A nanobody against the THUMP domain of rRNA methyltransferase K/L

The surface covered by this nanobody lay mainly along one helix of the THUMP domain of ribosomal RNA large subunit methyltransferase K/L, from Buchnera aphidicola subsp. Acyrthosiphon pisum. It ran from a polar loop, across exposed hydrophobic side chains, to an acidic stretch farther along the helix. All structures and binding effects described here were computed and would need confirming by experiment.

Target sequence: LLYKSLMWSRIASRIYLCIKIFTINNIDDLYDHVYSINWTEIFHIHNTFLVNFKGTNNFIRNSLFGALVTKDAIIDQFQNKYASRPNVNLIEPDIRIKLVLLNNNILHIMLDL

Starting nanobody sequence: QVQLQESGGGLVQPGGSLRLSCAASGDVSRIRMVGWYRQSPGKQRELVATITDSGITDHVYSVKGRFTISRENAKNAWYLQMNSLKPEDTGVYYCHAYIRRSGESWGQGTQVTVSS

This is the structural model for those sequences.
Amino acid sequence: LLYKSLMWSRIASRIYLCIKIFTINNIDDLYDHVYSINWTEIFHIHNTFLVNFKGTNNFIRNSLFGALVTKDAIIDQFQNKYASRPNVNLIEPDIRIKLVLLNNNILHIMLDL
Amino acid sequence: QVQLQESGGGLVQPGGSLRLSCAASGDVSRIRMVGWYRQSPGKQRELVATITDSGITDHVYSVKGRFTISRENAKNAWYLQMNSLKPEDTGVYYCHAYIRRSGESWGQGTQVTVSS
Repeated sequence: LLYKSLMWSRIASRIYLCIKIFTINNIDDLYDHVYSINWTEIFHIHNTFLVNFKGTNNFIRNSLFGALVTKDAIIDQFQNKYASRPNVNLIEPDIRIKLVLLNNNILHIMLDL
Repeated sequence: QVQLQESGGGLVQPGGSLRLSCAASGDVSRIRMVGWYRQSPGKQRELVATITDSGITDHVYSVKGRFTISRENAKNAWYLQMNSLKPEDTGVYYCHAYIRRSGESWGQGTQVTVSS
């Protein structure tokens, strides 16, 4: 597992590993920033994953839209490197990826440990 | 590029029905999700309903049971059936598409007015 930074919180007894924080100005920024993370070093193609996206703004007015763009960027990276893709598991994924879009268009990308 | 064109808006009495249509042209094969949004005067554009390319639908609470989003694959068209219309449903209704690797497209909007 690749660790970009370690943040630890005792609130709600939940631990998130922050991967990247960035500002987005349009939907292409979301895709590009997600794609810039080396997902193939974070998890294996045979792992299952789930993307959870919280928040909306003027250009991501539906959190499902944000989640789908994120999922597509991750899948595209695996497909470009391996000609294959990891599967999504909605119930018991191996890897839980959480994005939180804040009011100032700052997006936090985290692993939910 | 994907172009979207809405139709079917109009003036209707409270309790009435309308069916909005959204026709897509261009590179429609990569559309991943279509949504209907509405904008009332002085307000921000808000979500009404979505449908994914796999057919999964979702509707906001205020329209649940009254509005139904659907698609017709053969025509590259999406519909919003609006029943039991209320004055608060008045607004401009926009069709929105997420297109994989191309971003998004919006239609021009169609006016829906619910008034006695």

Residues are numbered sequentially along each chain, not by an antibody scheme. In the starting model, the nanobody's M33, H96, Y98 and E104 gathered around target F65, while its R32, R100 and R101 paired with target D72 or D76. Framework residues R45 and L47 faced the target loop at R61 and N62. Each design was compared with its parent, the best design up to that point.

The first design carried R100P in CDR3, and predicted affinity fell sharply. The arginine had rested against target D72 and formed a salt bridge with D76. Proline can make no such bridge and also constrains the backbone. The variant could not be placed reliably on the target, and the starting design remained the parent.

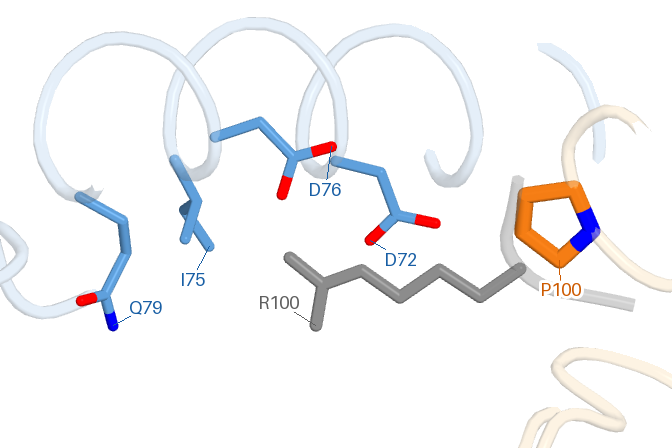
R100P is shown near target D72, I75, D76 and Q79, with the old side chain in gray, the new one in orange and target residues in blue. Each close-up shows one of several predicted models, with close polar atoms joined by dashes; only those that persist from model to model count as bonds in the text.

R100S, at the same position, was predicted to be strongly deleterious. Again no dependable binding mode emerged. Serine leaves the backbone flexible, so proline's rigidity was probably not the whole explanation for the earlier loss. Both mutations removed a long, positively charged side chain from the acidic stretch.

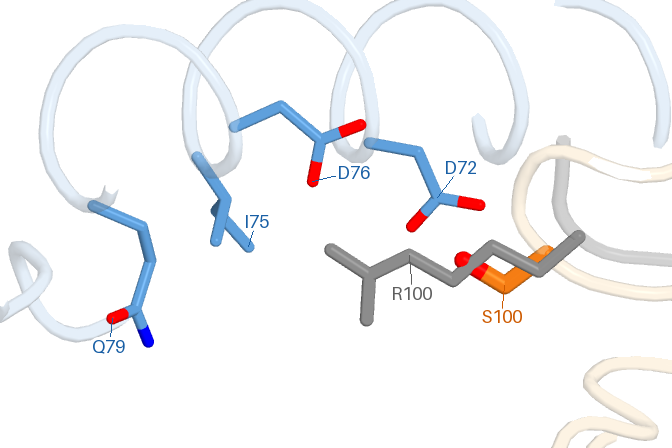
R100S is shown with target D72, I75, D76 and Q79.

With Y98S, also in CDR3, predicted affinity was far lower. The tyrosine had lain across target F65, L68 and V69 and hydrogen-bonded to D72, linking the hydrophobic and acidic parts of the helix. Serine has a hydroxyl but neither the ring nor the reach, which may explain why the complex became uncertain.

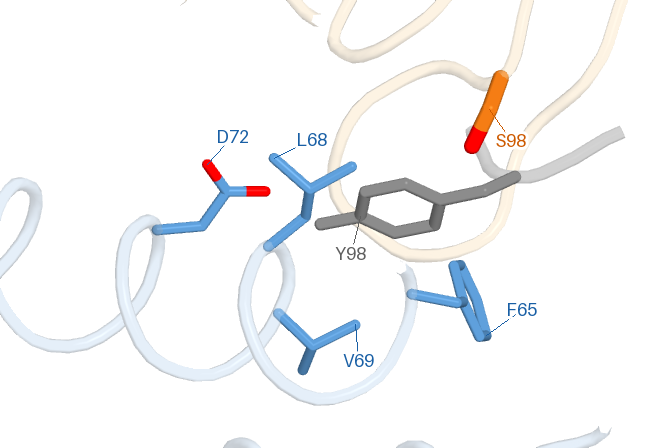
Y98S is shown against target F65, L68, V69 and D72.

The CDR2 mutation T50H was predicted to boost binding. Threonine had only grazed target N62, whereas histidine hydrogen-bonded to it and packed against L64. A longer side chain with a polar ring seemed well suited to this boundary between loop and hydrophobic helix. The nanobody's R45 also gained a backbone hydrogen bond with target R61. This design became the parent.

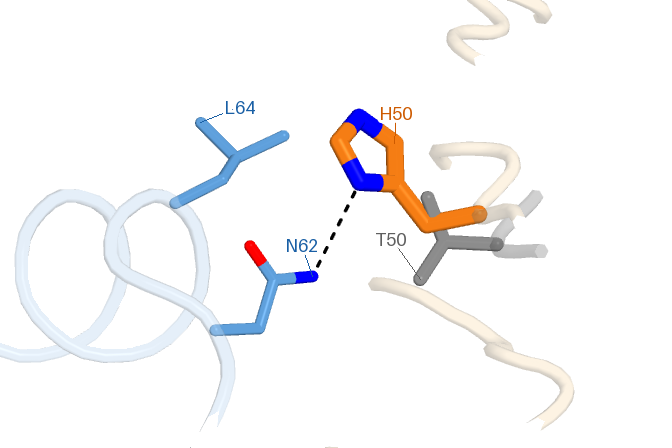
T50H is shown beside target N62 and L64.

Next came I56T in CDR2, for which predicted affinity rose. Neither the isoleucine nor the smaller, more polar threonine made a lasting contact with the target, so the contacts did not explain the gain. The mutation was kept, giving a T50H/I56T parent.

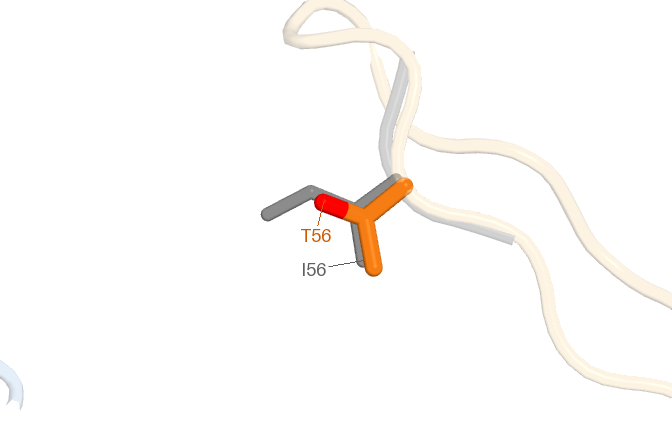
I56T is shown with no target residue near enough to draw.

M33F in CDR1 was predicted to diminish binding greatly. Methionine had fitted against target L64, F65 and L68. Phenylalanine still touched F65 and L68, but it left L64 for V69 and D72, and the nanobody adopted a different binding mode. The rigid ring was probably too bulky for the space that methionine had filled, and the mutation was dropped.

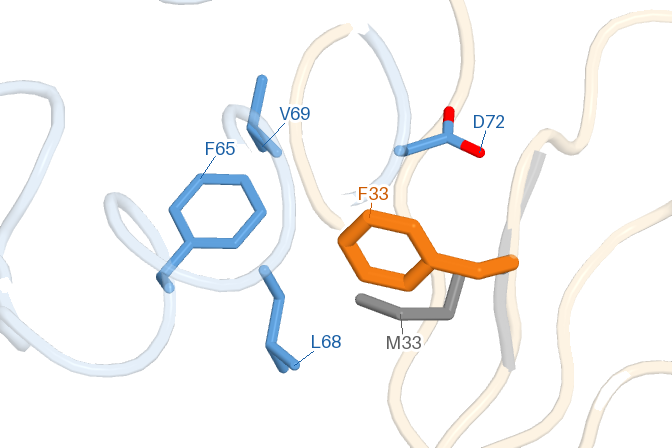
M33F is shown with target F65, L68, V69 and D72, with the old binder laid onto the new pose.

The reversion H50T lowered predicted affinity. It gave up the hydrogen bond to target N62 and the packing on L64, leaving only a glancing contact with N62. Histidine was therefore favored whether the nanobody had isoleucine or threonine at position 56, and it stayed in the parent.

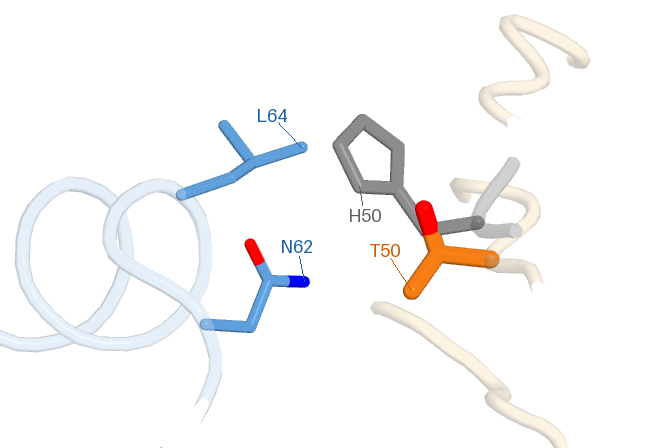
H50T is shown beside target N62 and L64.

For Y98N, predicted affinity dropped steeply. In this parent the tyrosine packed against target F65, L68, V69 and D72 and retained its hydrogen bond to D72. Asparagine can form hydrogen bonds but is short and offers little nonpolar surface, a likely reason that no convincing complex was obtained.

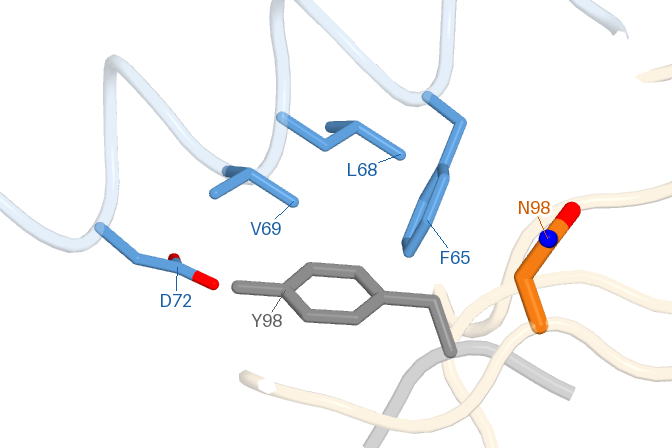
Y98N is shown against target F65, L68, V69 and D72.

T52D in CDR2 was predicted to be highly deleterious. The threonine had sat at the edge of the interface, just brushing target L64. The aspartate instead formed a salt bridge with target R85, with the nanobody bound in another orientation. A charge may have been unwelcome beside the leucine, and the new bridge apparently did not compensate for the rearrangement. The parent kept T52.

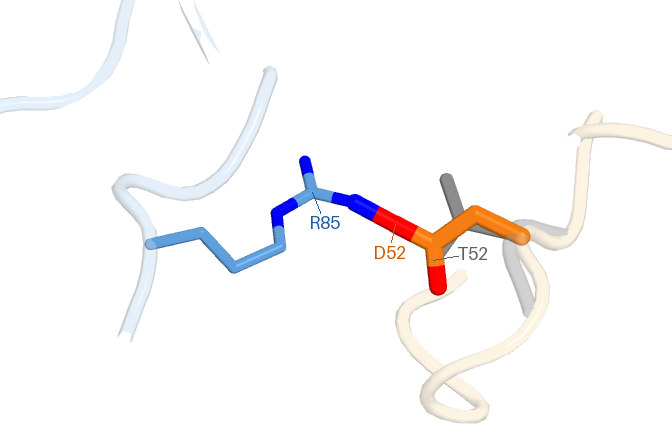
T52D is shown with target R85, with the old binder laid onto the new pose.

The conservative mutation Y98F gave much lower predicted affinity. Phenylalanine retained the aromatic ring that had covered target F65, L68 and V69, lacking only the hydroxyl that bonded to D72, yet its complex could not be modelled with confidence. Together with the serine and asparagine results, this suggested that the position needed both the ring and the hydrogen bond at its tip.

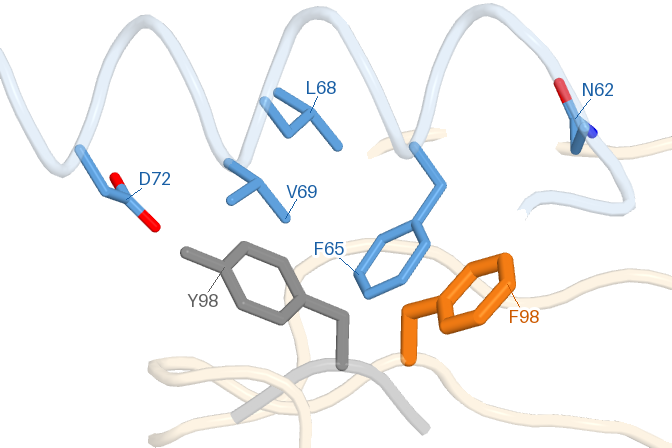
Y98F is shown with target N62, F65, L68, V69 and D72.

Predicted affinity fell a long way with E104I in CDR3. The glutamate had packed against target F65, a contact that a hydrophobic side chain might seem to suit, but the variant found no reliable placement. Isoleucine is uncharged and branches close to the backbone. Either feature could have mattered, and the contacts did not settle which.

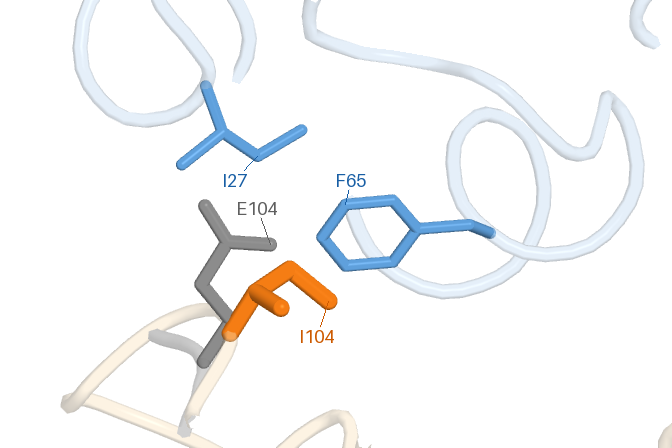
E104I is shown near target I27 and F65, with the variant laid onto the earlier design's pose.

The CDR1 mutation R32F was predicted to diminish binding severely. The arginine had formed a salt bridge with target D72 while lying close to the like charge of target K71. Phenylalanine removed both the attraction and the possible repulsion, and the binding mode became uncertain. The salt bridge seemed to be worth more than any cost of sitting near the lysine.

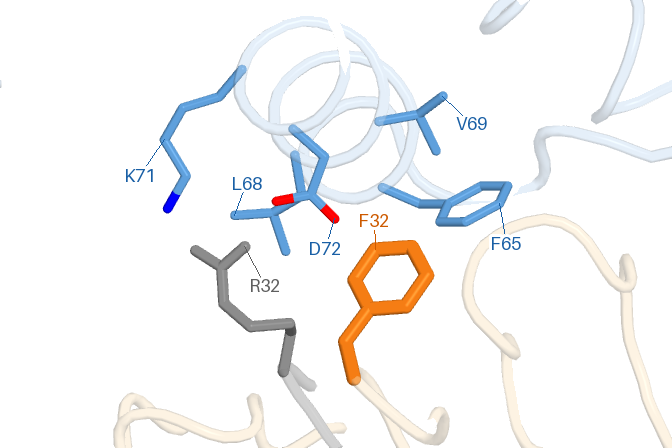
R32F is shown with target K71 and D72 and nearby F65, L68 and V69.

Y98W was predicted to be very deleterious. Tryptophan stayed on target F65 and V69 and reached I27 and Y31, but it lost L68 and the hydrogen bond to D72. The whole nanobody shifted. Its R32 moved away from target K71 and gained a salt bridge with D76, while its L47 and H50 picked up target L64 and L68, respectively. Meanwhile its M33 lost target L64, and its R45 lost the backbone bond to R61. The new contacts apparently could not replace tyrosine's fit, so Y98 remained.

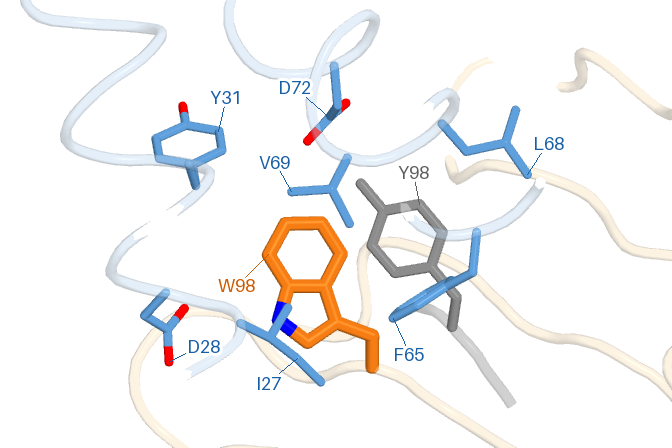
Y98W is shown with target I27, D28, Y31, F65, L68, V69 and D72.

With E104Q, predicted affinity was far below the parent's. Glutamine preserved the packing on target F65 and added a hydrogen bond to the backbone of F59, so the contacts did not account for the loss. Since both isoleucine and the similarly shaped glutamine had fared badly, the negative charge may have mattered, although the glutamate made no salt bridge with the target.

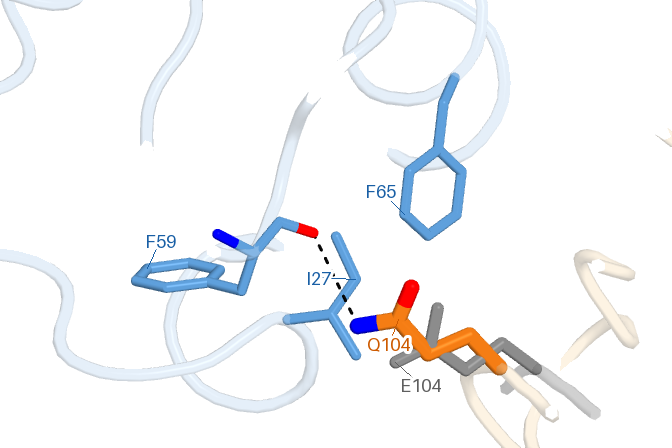
E104Q is shown with target I27, F59 and F65.

R100K brought a large fall in predicted affinity. In this parent the arginine formed salt bridges with target D72 and D76 and a hydrogen bond with Q79. Lysine kept the packing on D72 and the bridge to D76 but lost the rest, and the nanobody's R45 lost its backbone bond to target R61. Positive charge alone thus seemed insufficient. Arginine's broad guanidinium group can engage several partners at once, which lysine's amine does less readily.

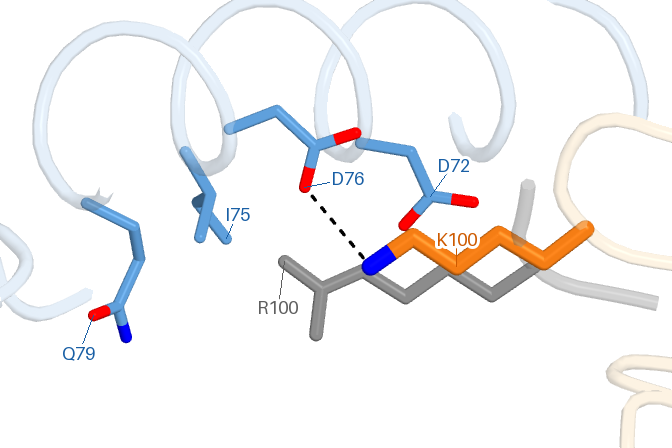
R100K is shown with target D72, I75, D76 and Q79.

R100P, now made in the T50H/I56T parent, was predicted to diminish binding drastically. Proline could not reproduce the arginine's bonds to target D72, D76 and Q79, and no trustworthy complex resulted. The CDR2 mutations had not made R100 dispensable.

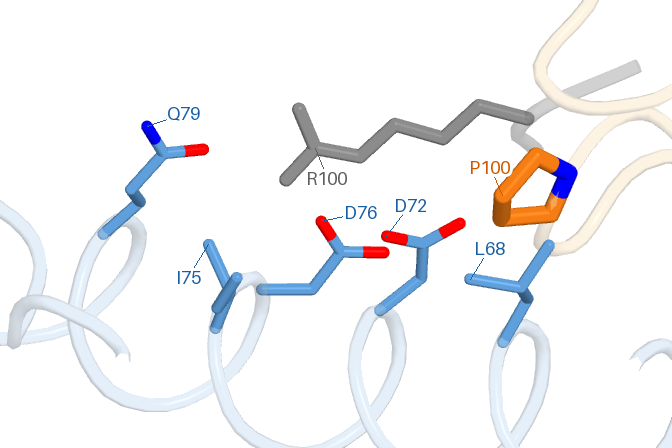
R100P is shown near target L68, D72, I75, D76 and Q79, with the variant laid onto the earlier design's pose.

M33L in CDR1 was predicted to be beneficial. Leucine packed on target L64, F65 and L68, just as methionine had, so no new partner explained the gain. Its compact, less flexible side chain may have fitted the patch more snugly without the bulk of phenylalanine. The mutation was kept.

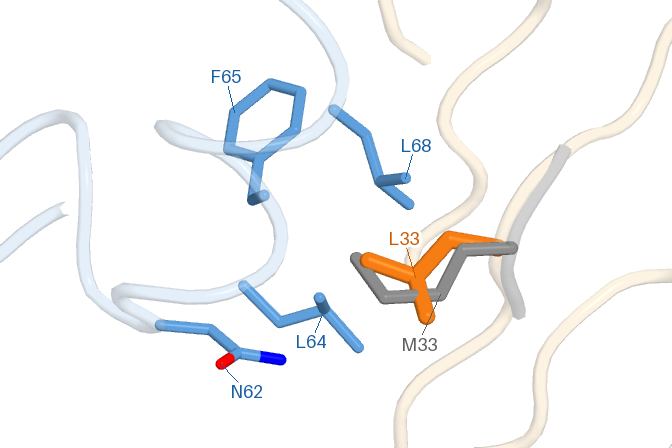
M33L is shown with target N62, L64, F65 and L68.

The best design overall was M33L/T50H/I56T. Its predicted affinity was far higher than that of the starting nanobody, and its interface was modelled with confidence.

Final nanobody sequence: QVQLQESGGGLVQPGGSLRLSCAASGDVSRIRLVGWYRQSPGKQRELVAHITDSGTTDHVYSVKGRFTISRENAKNAWYLQMNSLKPEDTGVYYCHAYIRRSGESWGQGTQVTVSS

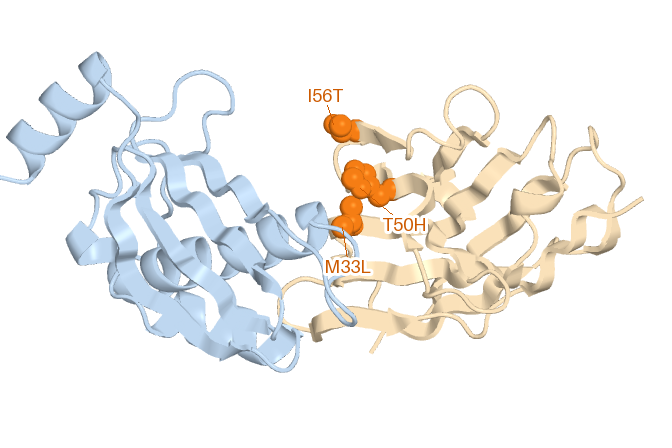
The whole final complex is shown with the target in pale blue, the binder in pale orange and the side chains that differ from the start as orange spheres.

Taken together, the predictions favored a binder that covered the target's L64, F65, L68 and V69 closely and made polar contacts on either side. Binder position 98 called for tyrosine, with its ring on the hydrophobic patch and its hydroxyl on target D72. Position 33 suited a medium-sized aliphatic side chain, leucine more than methionine. At the acidic end, arginine was preferred at binder positions 32 and 100 for salt bridges to target D72 and, from position 100, D76. At the loop end, histidine at position 50 joined target N62 to L64. Glutamate at 104 and threonine at 56 were also favored, for less clear reasons. The binder's Y37, R45, L47, H96 and R101 contributed contacts but were never varied.

The predictions argued against phenylalanine at binder positions 32 and 33, aspartate at 52, and every replacement tried at 98, 100 and 104, including the conservative ones. New contacts obtained by moving the nanobody on the target came with large predicted losses, so the calculations favored refining the fit within the existing binding mode.